A nanobody on the edge of a bacterial sheet: worked questions

How does a small binding domain hold a patch of protein that is greasy in one place and charged in the next? The target is an OsmC-like protein from Bacteria, and the site lies mostly on its β-strands. Tyr78, Ala80 and Val101 offer aromatic and nonpolar surface, while Arg100 and Arg102 bring positive charge. A binder must cover the first without stranding the second. Structures and outcomes alike are computed, since every effect on binding comes from a structure prediction model's own scoring of the interface, not from an experiment.

Target sequence: MKPLPHVYPAAASLSASGAVQMQASELPDIEIASPREFDGPGDRWSPETLLAGALASCFLLTFKAIARASKLEWQSVYCAVDATLDRSDGATRFTAFRTRVRLSVPATSDRALCERVLQKSERGCLIANSLNGERTLEMEIVAG

The binder is a nanobody, numbered here sequentially along its chain. In the starting design, the CDR3 residues Trp95, Ala97 and Phe100 lie against the target, as do Ile33 in CDR1 and Thr50 in CDR2. From the framework, Tyr37 hydrogen-bonds to the target's Arg102, Trp47 to its Tyr78, and Glu44 forms a salt bridge with its Arg111. Each variant below is compared with the parent, meaning the best design so far.

Starting nanobody sequence: EVQLVESGGGLVQAGGSLRLSCVASGITLKHRITAWYRQPPGNERDWVATINSLGTSYADSVKGRFTVSRDNAKNTLYLQMNSLEPEDTATYYCWDALLFIWGQGTLVTVSS

Leu99 sits in CDR3, where its backbone hydrogen-bonds to the target's Arg100. What happens if the side chain is trimmed, L99V?
Result: The variant is much less likely to bind, by the model, which settles on no reliable pose. Valine is smaller and still nonpolar, so the loss may come from missing bulk, but the listed contact is through the backbone and doesn't explain it. The parent is unchanged.

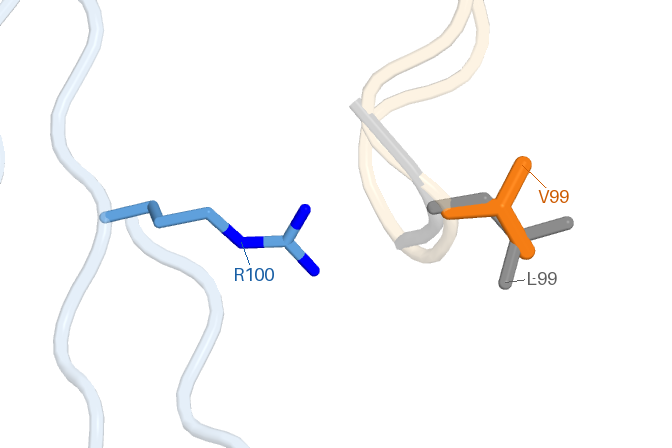
Close-up of L99V laid onto the earlier design's pose, with the old side chain gray, the new one orange and the target's Arg100 blue. These views use one predicted model apiece and draw its polar contacts as dashes; the discussion ignores those that don't recur across predictions.

Next door, Phe100 lies across the target's Ala80, Arg100, Val101 and Arg102. Can a small aliphatic side chain do its work, F100V?
Result: Computed binding goes down sharply, and the contacts can no longer be placed with confidence. Valine has neither the size nor the aromatic ring of phenylalanine, a likely reason for the loss. Phe100 stays in the parent.

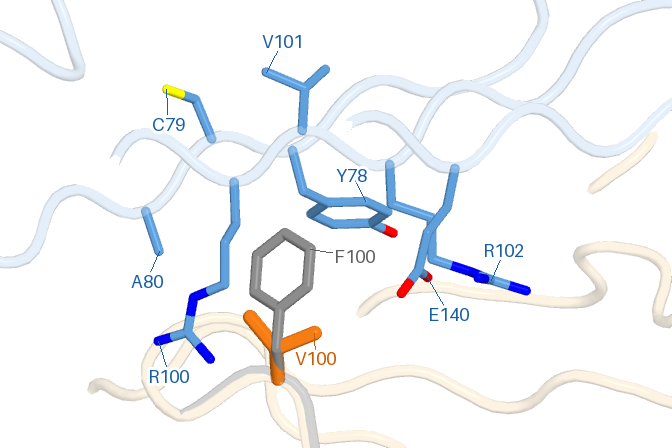
Close-up of F100V laid onto the earlier design's pose, with target residues Tyr78, Cys79, Ala80, Arg100, Val101, Arg102 and Glu140.

Leu98, also in CDR3, makes only slight contact with the target's Ala80 and Arg100. Does a polar residue serve as well there, L98T?
Result: The change is predicted to diminish binding, and the model offers no trustworthy placement for Thr98. Threonine is smaller and more polar, which probably suits a spot beside Ala80 less well. The parent keeps Leu98.

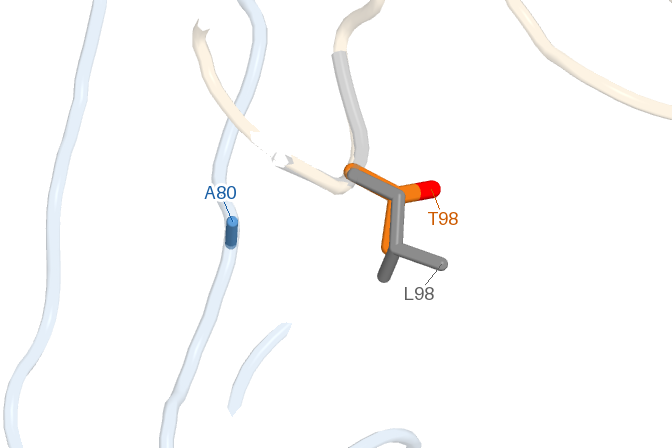
Close-up of L98T, with the target's Ala80.

Return to Leu99 and its backbone hydrogen bond to the target's Arg100. What if the size is kept and only the branching moves, L99I?
Result: This variant is less likely to bind, by the model, and its pose is uncertain. Isoleucine matches leucine in size and greasiness, so side-chain shape may matter here, though the contacts don't show how. The parent carries on as before.

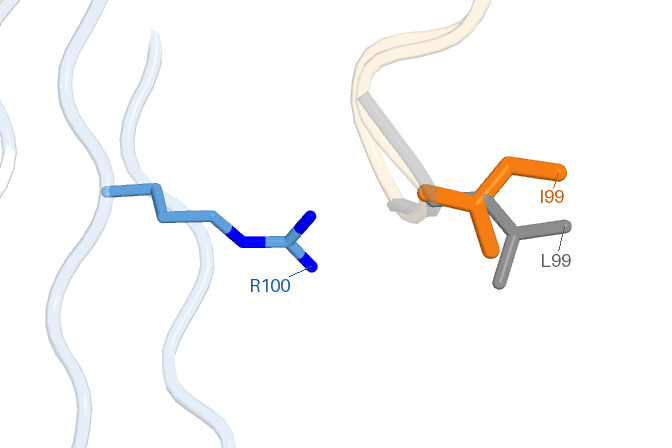
Close-up of L99I, with the target's Arg100.

Phe100 covers the target's Ala80, Arg100, Val101 and Arg102. Would a larger aliphatic side chain than valine be enough, F100L?
Result: No; predicted binding falls heavily, again without a dependable pose. Leucine restores some bulk but not the ring, so the flat aromatic surface seems to be part of what this position supplies. Phe100 remains.

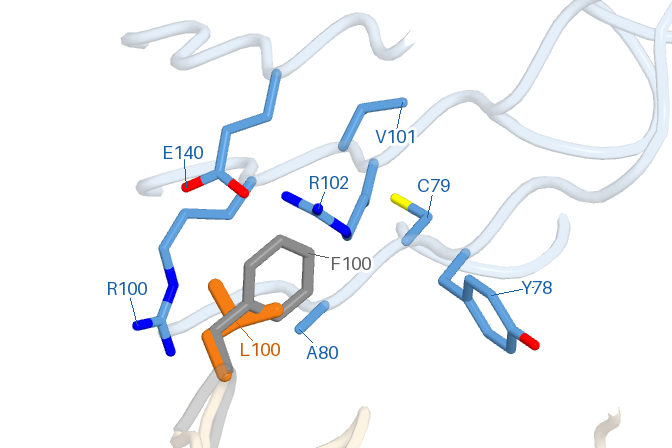
Close-up of F100L laid onto the earlier design's pose, with target residues Tyr78, Cys79, Ala80, Arg100, Val101, Arg102 and Glu140.

Thr50, in CDR2, both hydrogen-bonds to the target's Tyr78 and rests against it. What does a long, positively charged side chain do there, T50K?
Result: The change is predicted to diminish binding greatly, and Lys50 has no contact the model can vouch for. Lysine is much longer than threonine and carries a charge; either could be the trouble. The parent still has Thr50.

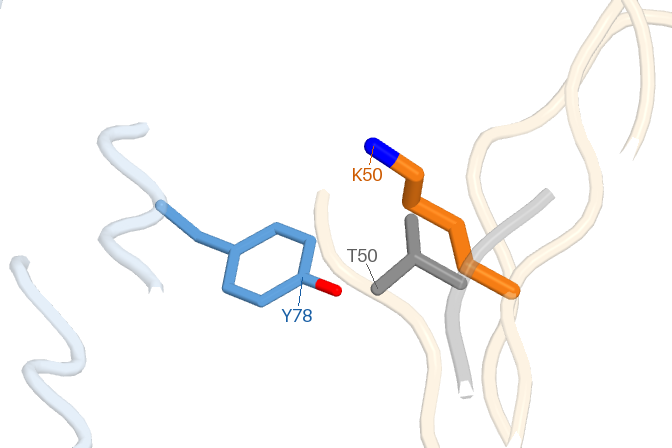
Close-up of T50K, with the target's Tyr78.

At Leu99, whose backbone bonds to the target's Arg100, what follows from adding positive charge, L99R?
Result: Computed binding drops by a large margin, and no firm pose emerges. Two arginines so close together would be expected to repel, a plausible cause here, though not one that could account for the valine or isoleucine results. The parent retains leucine.

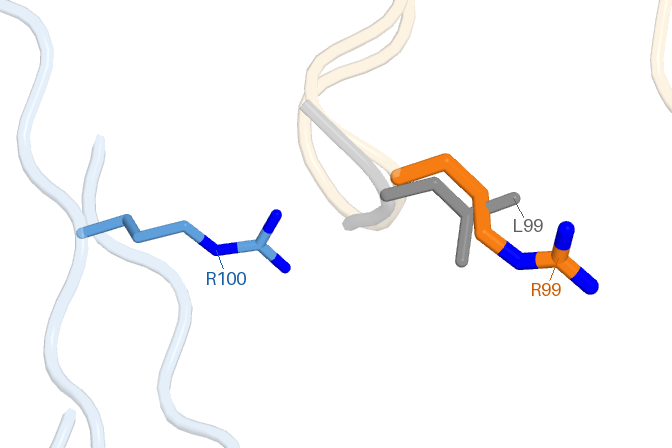
Close-up of L99R, with the target's Arg100.

Phe100 spans the target's Ala80, Arg100, Val101 and Arg102. What if the aromatic surface is made larger, F100W?
Result: The variant is more likely to bind, by the model, and becomes the new parent. Trp100 keeps all four contacts, adds Tyr78, Cys79 and Glu140, and hydrogen-bonds to Glu140. The backbone bond from Leu99 to Arg100 disappears, yet the prediction still improves. Tryptophan's larger ring system, with its polar N–H group, probably accounts for the gain.

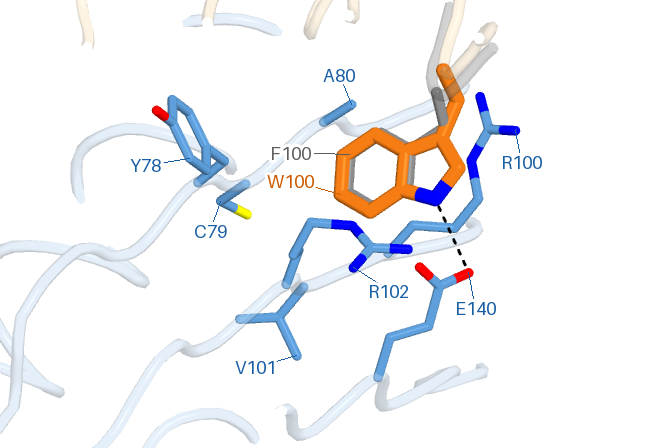
Close-up of F100W, with target residues Tyr78, Cys79, Ala80, Arg100, Val101, Arg102 and Glu140.

Trp95, in CDR3, lies against the target's Tyr78 and Arg102. Can a smaller aromatic residue replace it, W95Y?
Result: Binding is predicted to weaken severely, and the pose is lost. Tyrosine is aromatic too, so a ring alone does not seem to be enough; tryptophan's greater size is the likelier asset. The parent, with Trp100, keeps Trp95.

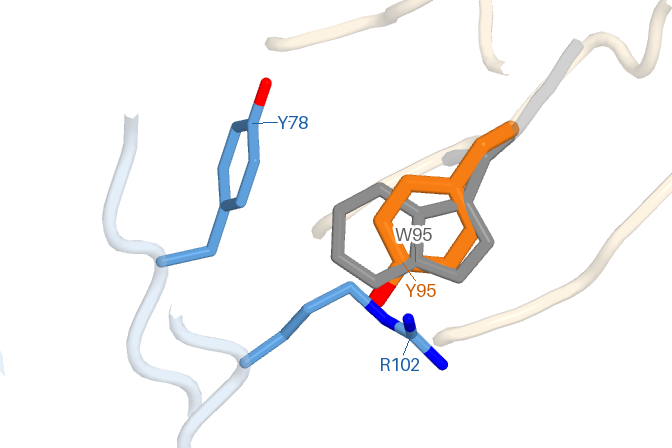
Close-up of W95Y laid onto the earlier design's pose, with the target's Tyr78 and Arg102.

Thr34, in CDR1, has no steady contact with the target. Does it matter if it becomes greasy, T34L?
Result: The change is predicted to boost binding, and Leu34 joins Trp100 in the parent. The new side chain has no steady target contact either, so the contacts don't explain the gain. An indirect effect within the nanobody is possible but not shown.

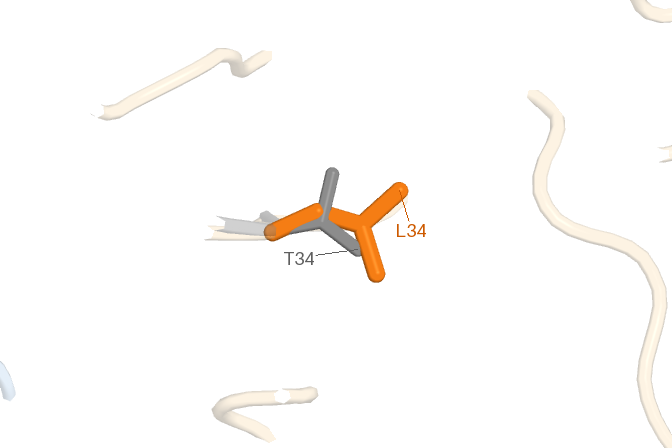
Close-up of T34L, where no target residue is close enough to be drawn.

Ala97, in CDR3, grazes the target's Tyr78 and Ala80. What if even its methyl group is removed, A97G?
Result: The variant is much less likely to bind, by the model. Gly97 keeps only a faint contact with Ala80 and loses Tyr78. Glycine also makes a loop more flexible, which may add to the cost. Ala97 stays.

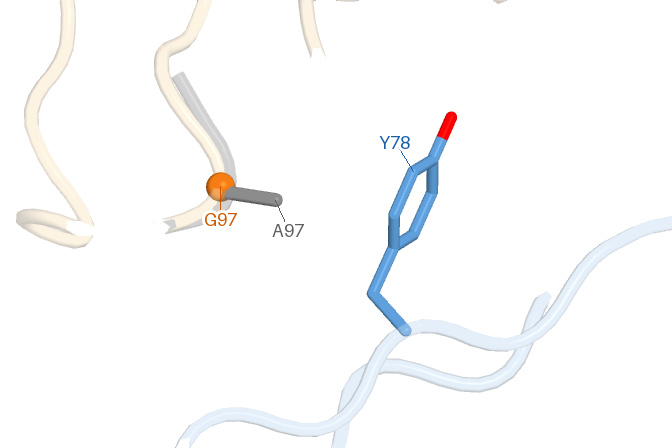
Close-up of A97G, with the target's Tyr78.

Thr50 still bonds to and rests against the target's Tyr78. How does arginine fare in its place, T50R?
Result: Computed binding goes down steeply, with no settled position for the new residue. As with lysine, the side chain is long and charged, and a poor fit is the simplest reading. The parent is as it was.

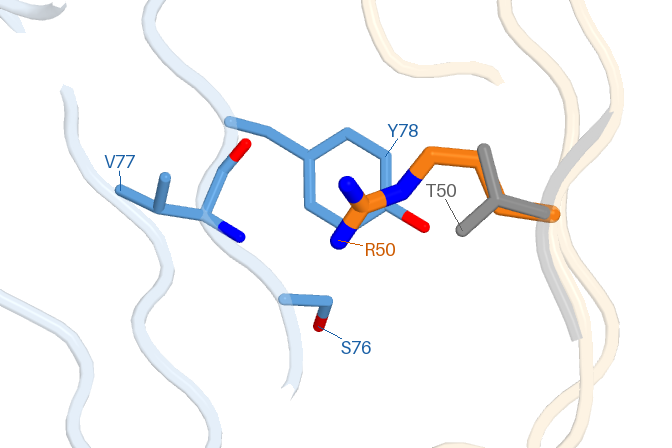
Close-up of T50R laid onto the earlier design's pose, with target residues Ser76, Val77 and Tyr78.

If charge were the only difficulty at Thr50, an uncharged aromatic residue might work beside the target's Tyr78. Does it, T50Y?
Result: The model predicts a large loss of binding. Tyr50 still lies against Tyr78, but the hydrogen bond is gone. With charge removed and the result still poor, bulk looks like the shared problem. Thr50 is kept.

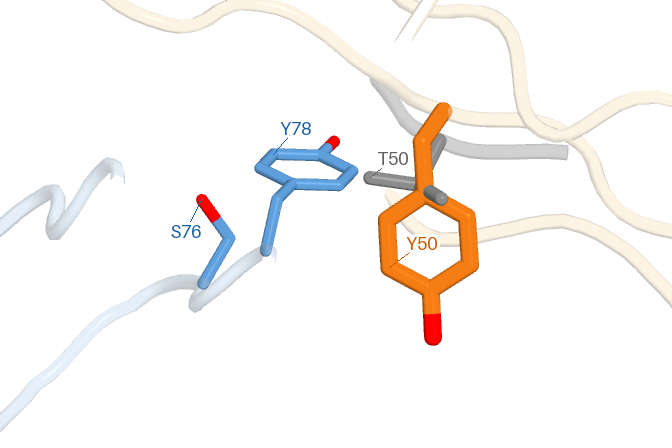
Close-up of T50Y, with the target's Ser76 and Tyr78.

Trp100 now touches the target's Tyr78, Cys79, Ala80, Arg100, Val101 and Arg102, as well as Glu140, to which it hydrogen-bonds. With two arginines nearby, could a negative charge do better, W100E?
Result: The variant is far less likely to bind, by the model, and has no convincing pose. Glutamate gives up the broad aromatic surface and brings a negative charge near Glu140, so the pull of the arginines evidently doesn't make up for it. Trp100 remains in the parent.

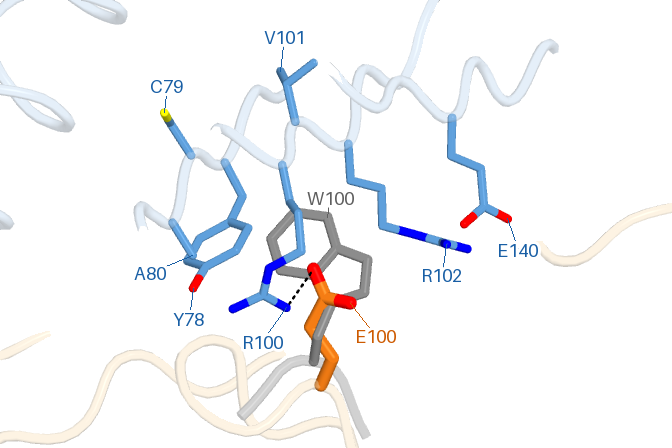
Close-up of W100E, with target residues Tyr78, Cys79, Ala80, Arg100, Val101, Arg102 and Glu140.

Thr50 gives the target's Tyr78 a hydrogen bond and some packing. What if its side chain is removed altogether, T50G?
Result: Binding is predicted to improve, and Gly50 enters the parent. It touches Tyr78 only lightly, while the binder's Ala35 now rests against that same tyrosine. Less bulk at position 50 may allow this closer approach, which would also fit the losses with lysine, arginine and tyrosine.

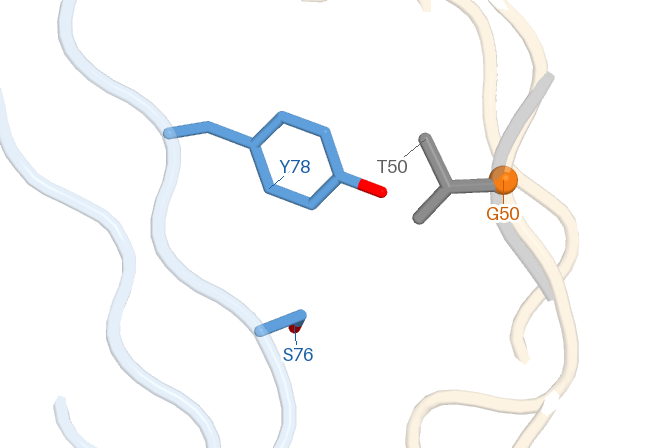
Close-up of T50G, with the target's Ser76 and Tyr78.

Ala97 lies lightly against the target's Tyr78 and Ala80. Would a larger greasy side chain fill the space better, A97I?
Result: The change is predicted to diminish binding. Ile97 does gain contact with Tyr78 and Cys79, but Trp100 loses its contact with both. The bulkier residue probably displaces the tryptophan, a poor exchange. Ala97 stays.

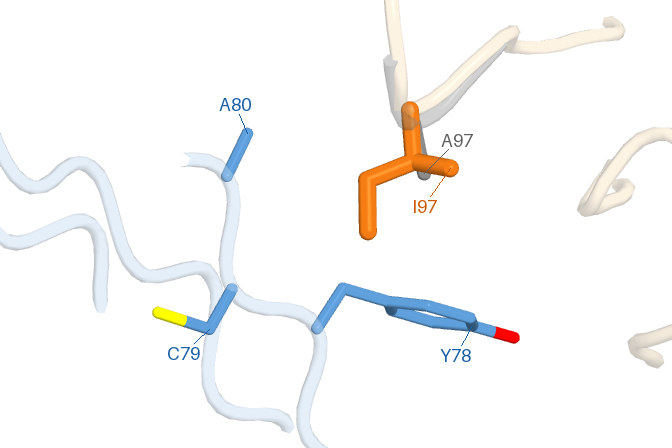
Close-up of A97I, with target residues Tyr78, Cys79 and Ala80.

Ala35, in CDR1, now rests against the target's Tyr78. Does adding a hydroxyl group there help, A35T?
Result: Computed binding goes down. Thr35 keeps the packing and gains a hydrogen bond to Tyr78, yet Trp100 again loses touch with Tyr78 and Cys79. The extra bulk seems to cost more than the new bond returns. The parent keeps Ala35.

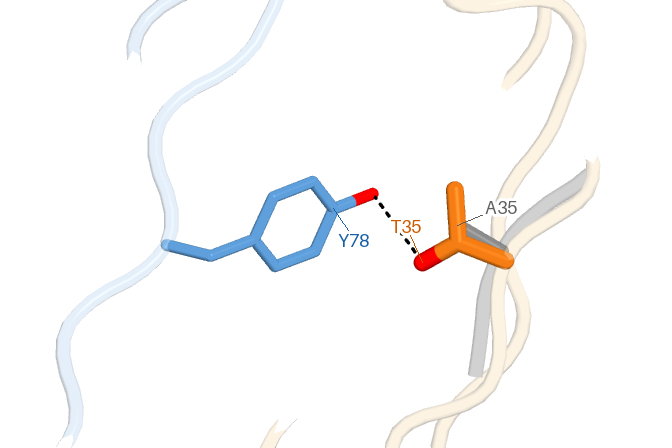
Close-up of A35T, with the target's Tyr78.

The best design overall is therefore the parent carrying F100W, T34L and T50G. It is predicted to bind far better than the starting nanobody, and the model is confident of its pose. Whether it binds in reality is unknown.

Final nanobody sequence: EVQLVESGGGLVQAGGSLRLSCVASGITLKHRILAWYRQPPGNERDWVAGINSLGTSYADSVKGRFTVSRDNAKNTLYLQMNSLEPEDTATYYCWDALLWIWGQGTLVTVSS

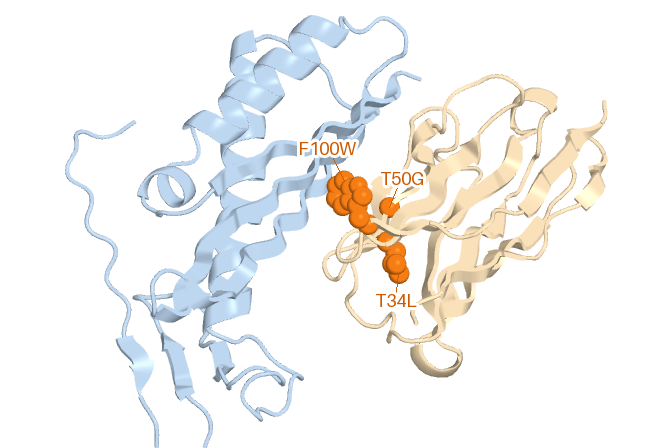
The whole final complex, with the target pale blue, the binder pale orange and the side chains that differ from the start shown as orange spheres.

What does this target want from a binder? The predictions favor a broad aromatic residue at position 100, set across the target's Tyr78 to Arg102 surface and bonded to Glu140. Tryptophan does better than phenylalanine there, while valine, leucine and glutamate all fail. Position 95 also favors tryptophan over tyrosine.

Around these large residues, small ones appear to make room. Position 50 favors glycine over threonine and tolerates none of the bulky residues tried. Position 97 favors alanine over both glycine and isoleucine, and position 35 favors alanine over threonine. A new contact with Tyr78 is a poor bargain if it pulls Trp100 away.

Leucine is favored at 98 and 99, although the replacements there were tried only while Phe100 was present, and the contacts leave the preference at 99 unexplained. Leucine at 34 also helps, for reasons the contacts don't show. Ile33, Tyr37, Trp47 and Trp102 touch the target in the final design too, with Tyr37 bonded to Arg102 and Trp47 to Tyr78; none was varied, so keeping them is a sensible default, not a tested rule. Above all, the predictions advise against adding positive charge at 50 or 99, or giving up aromatic surface at 95 or 100.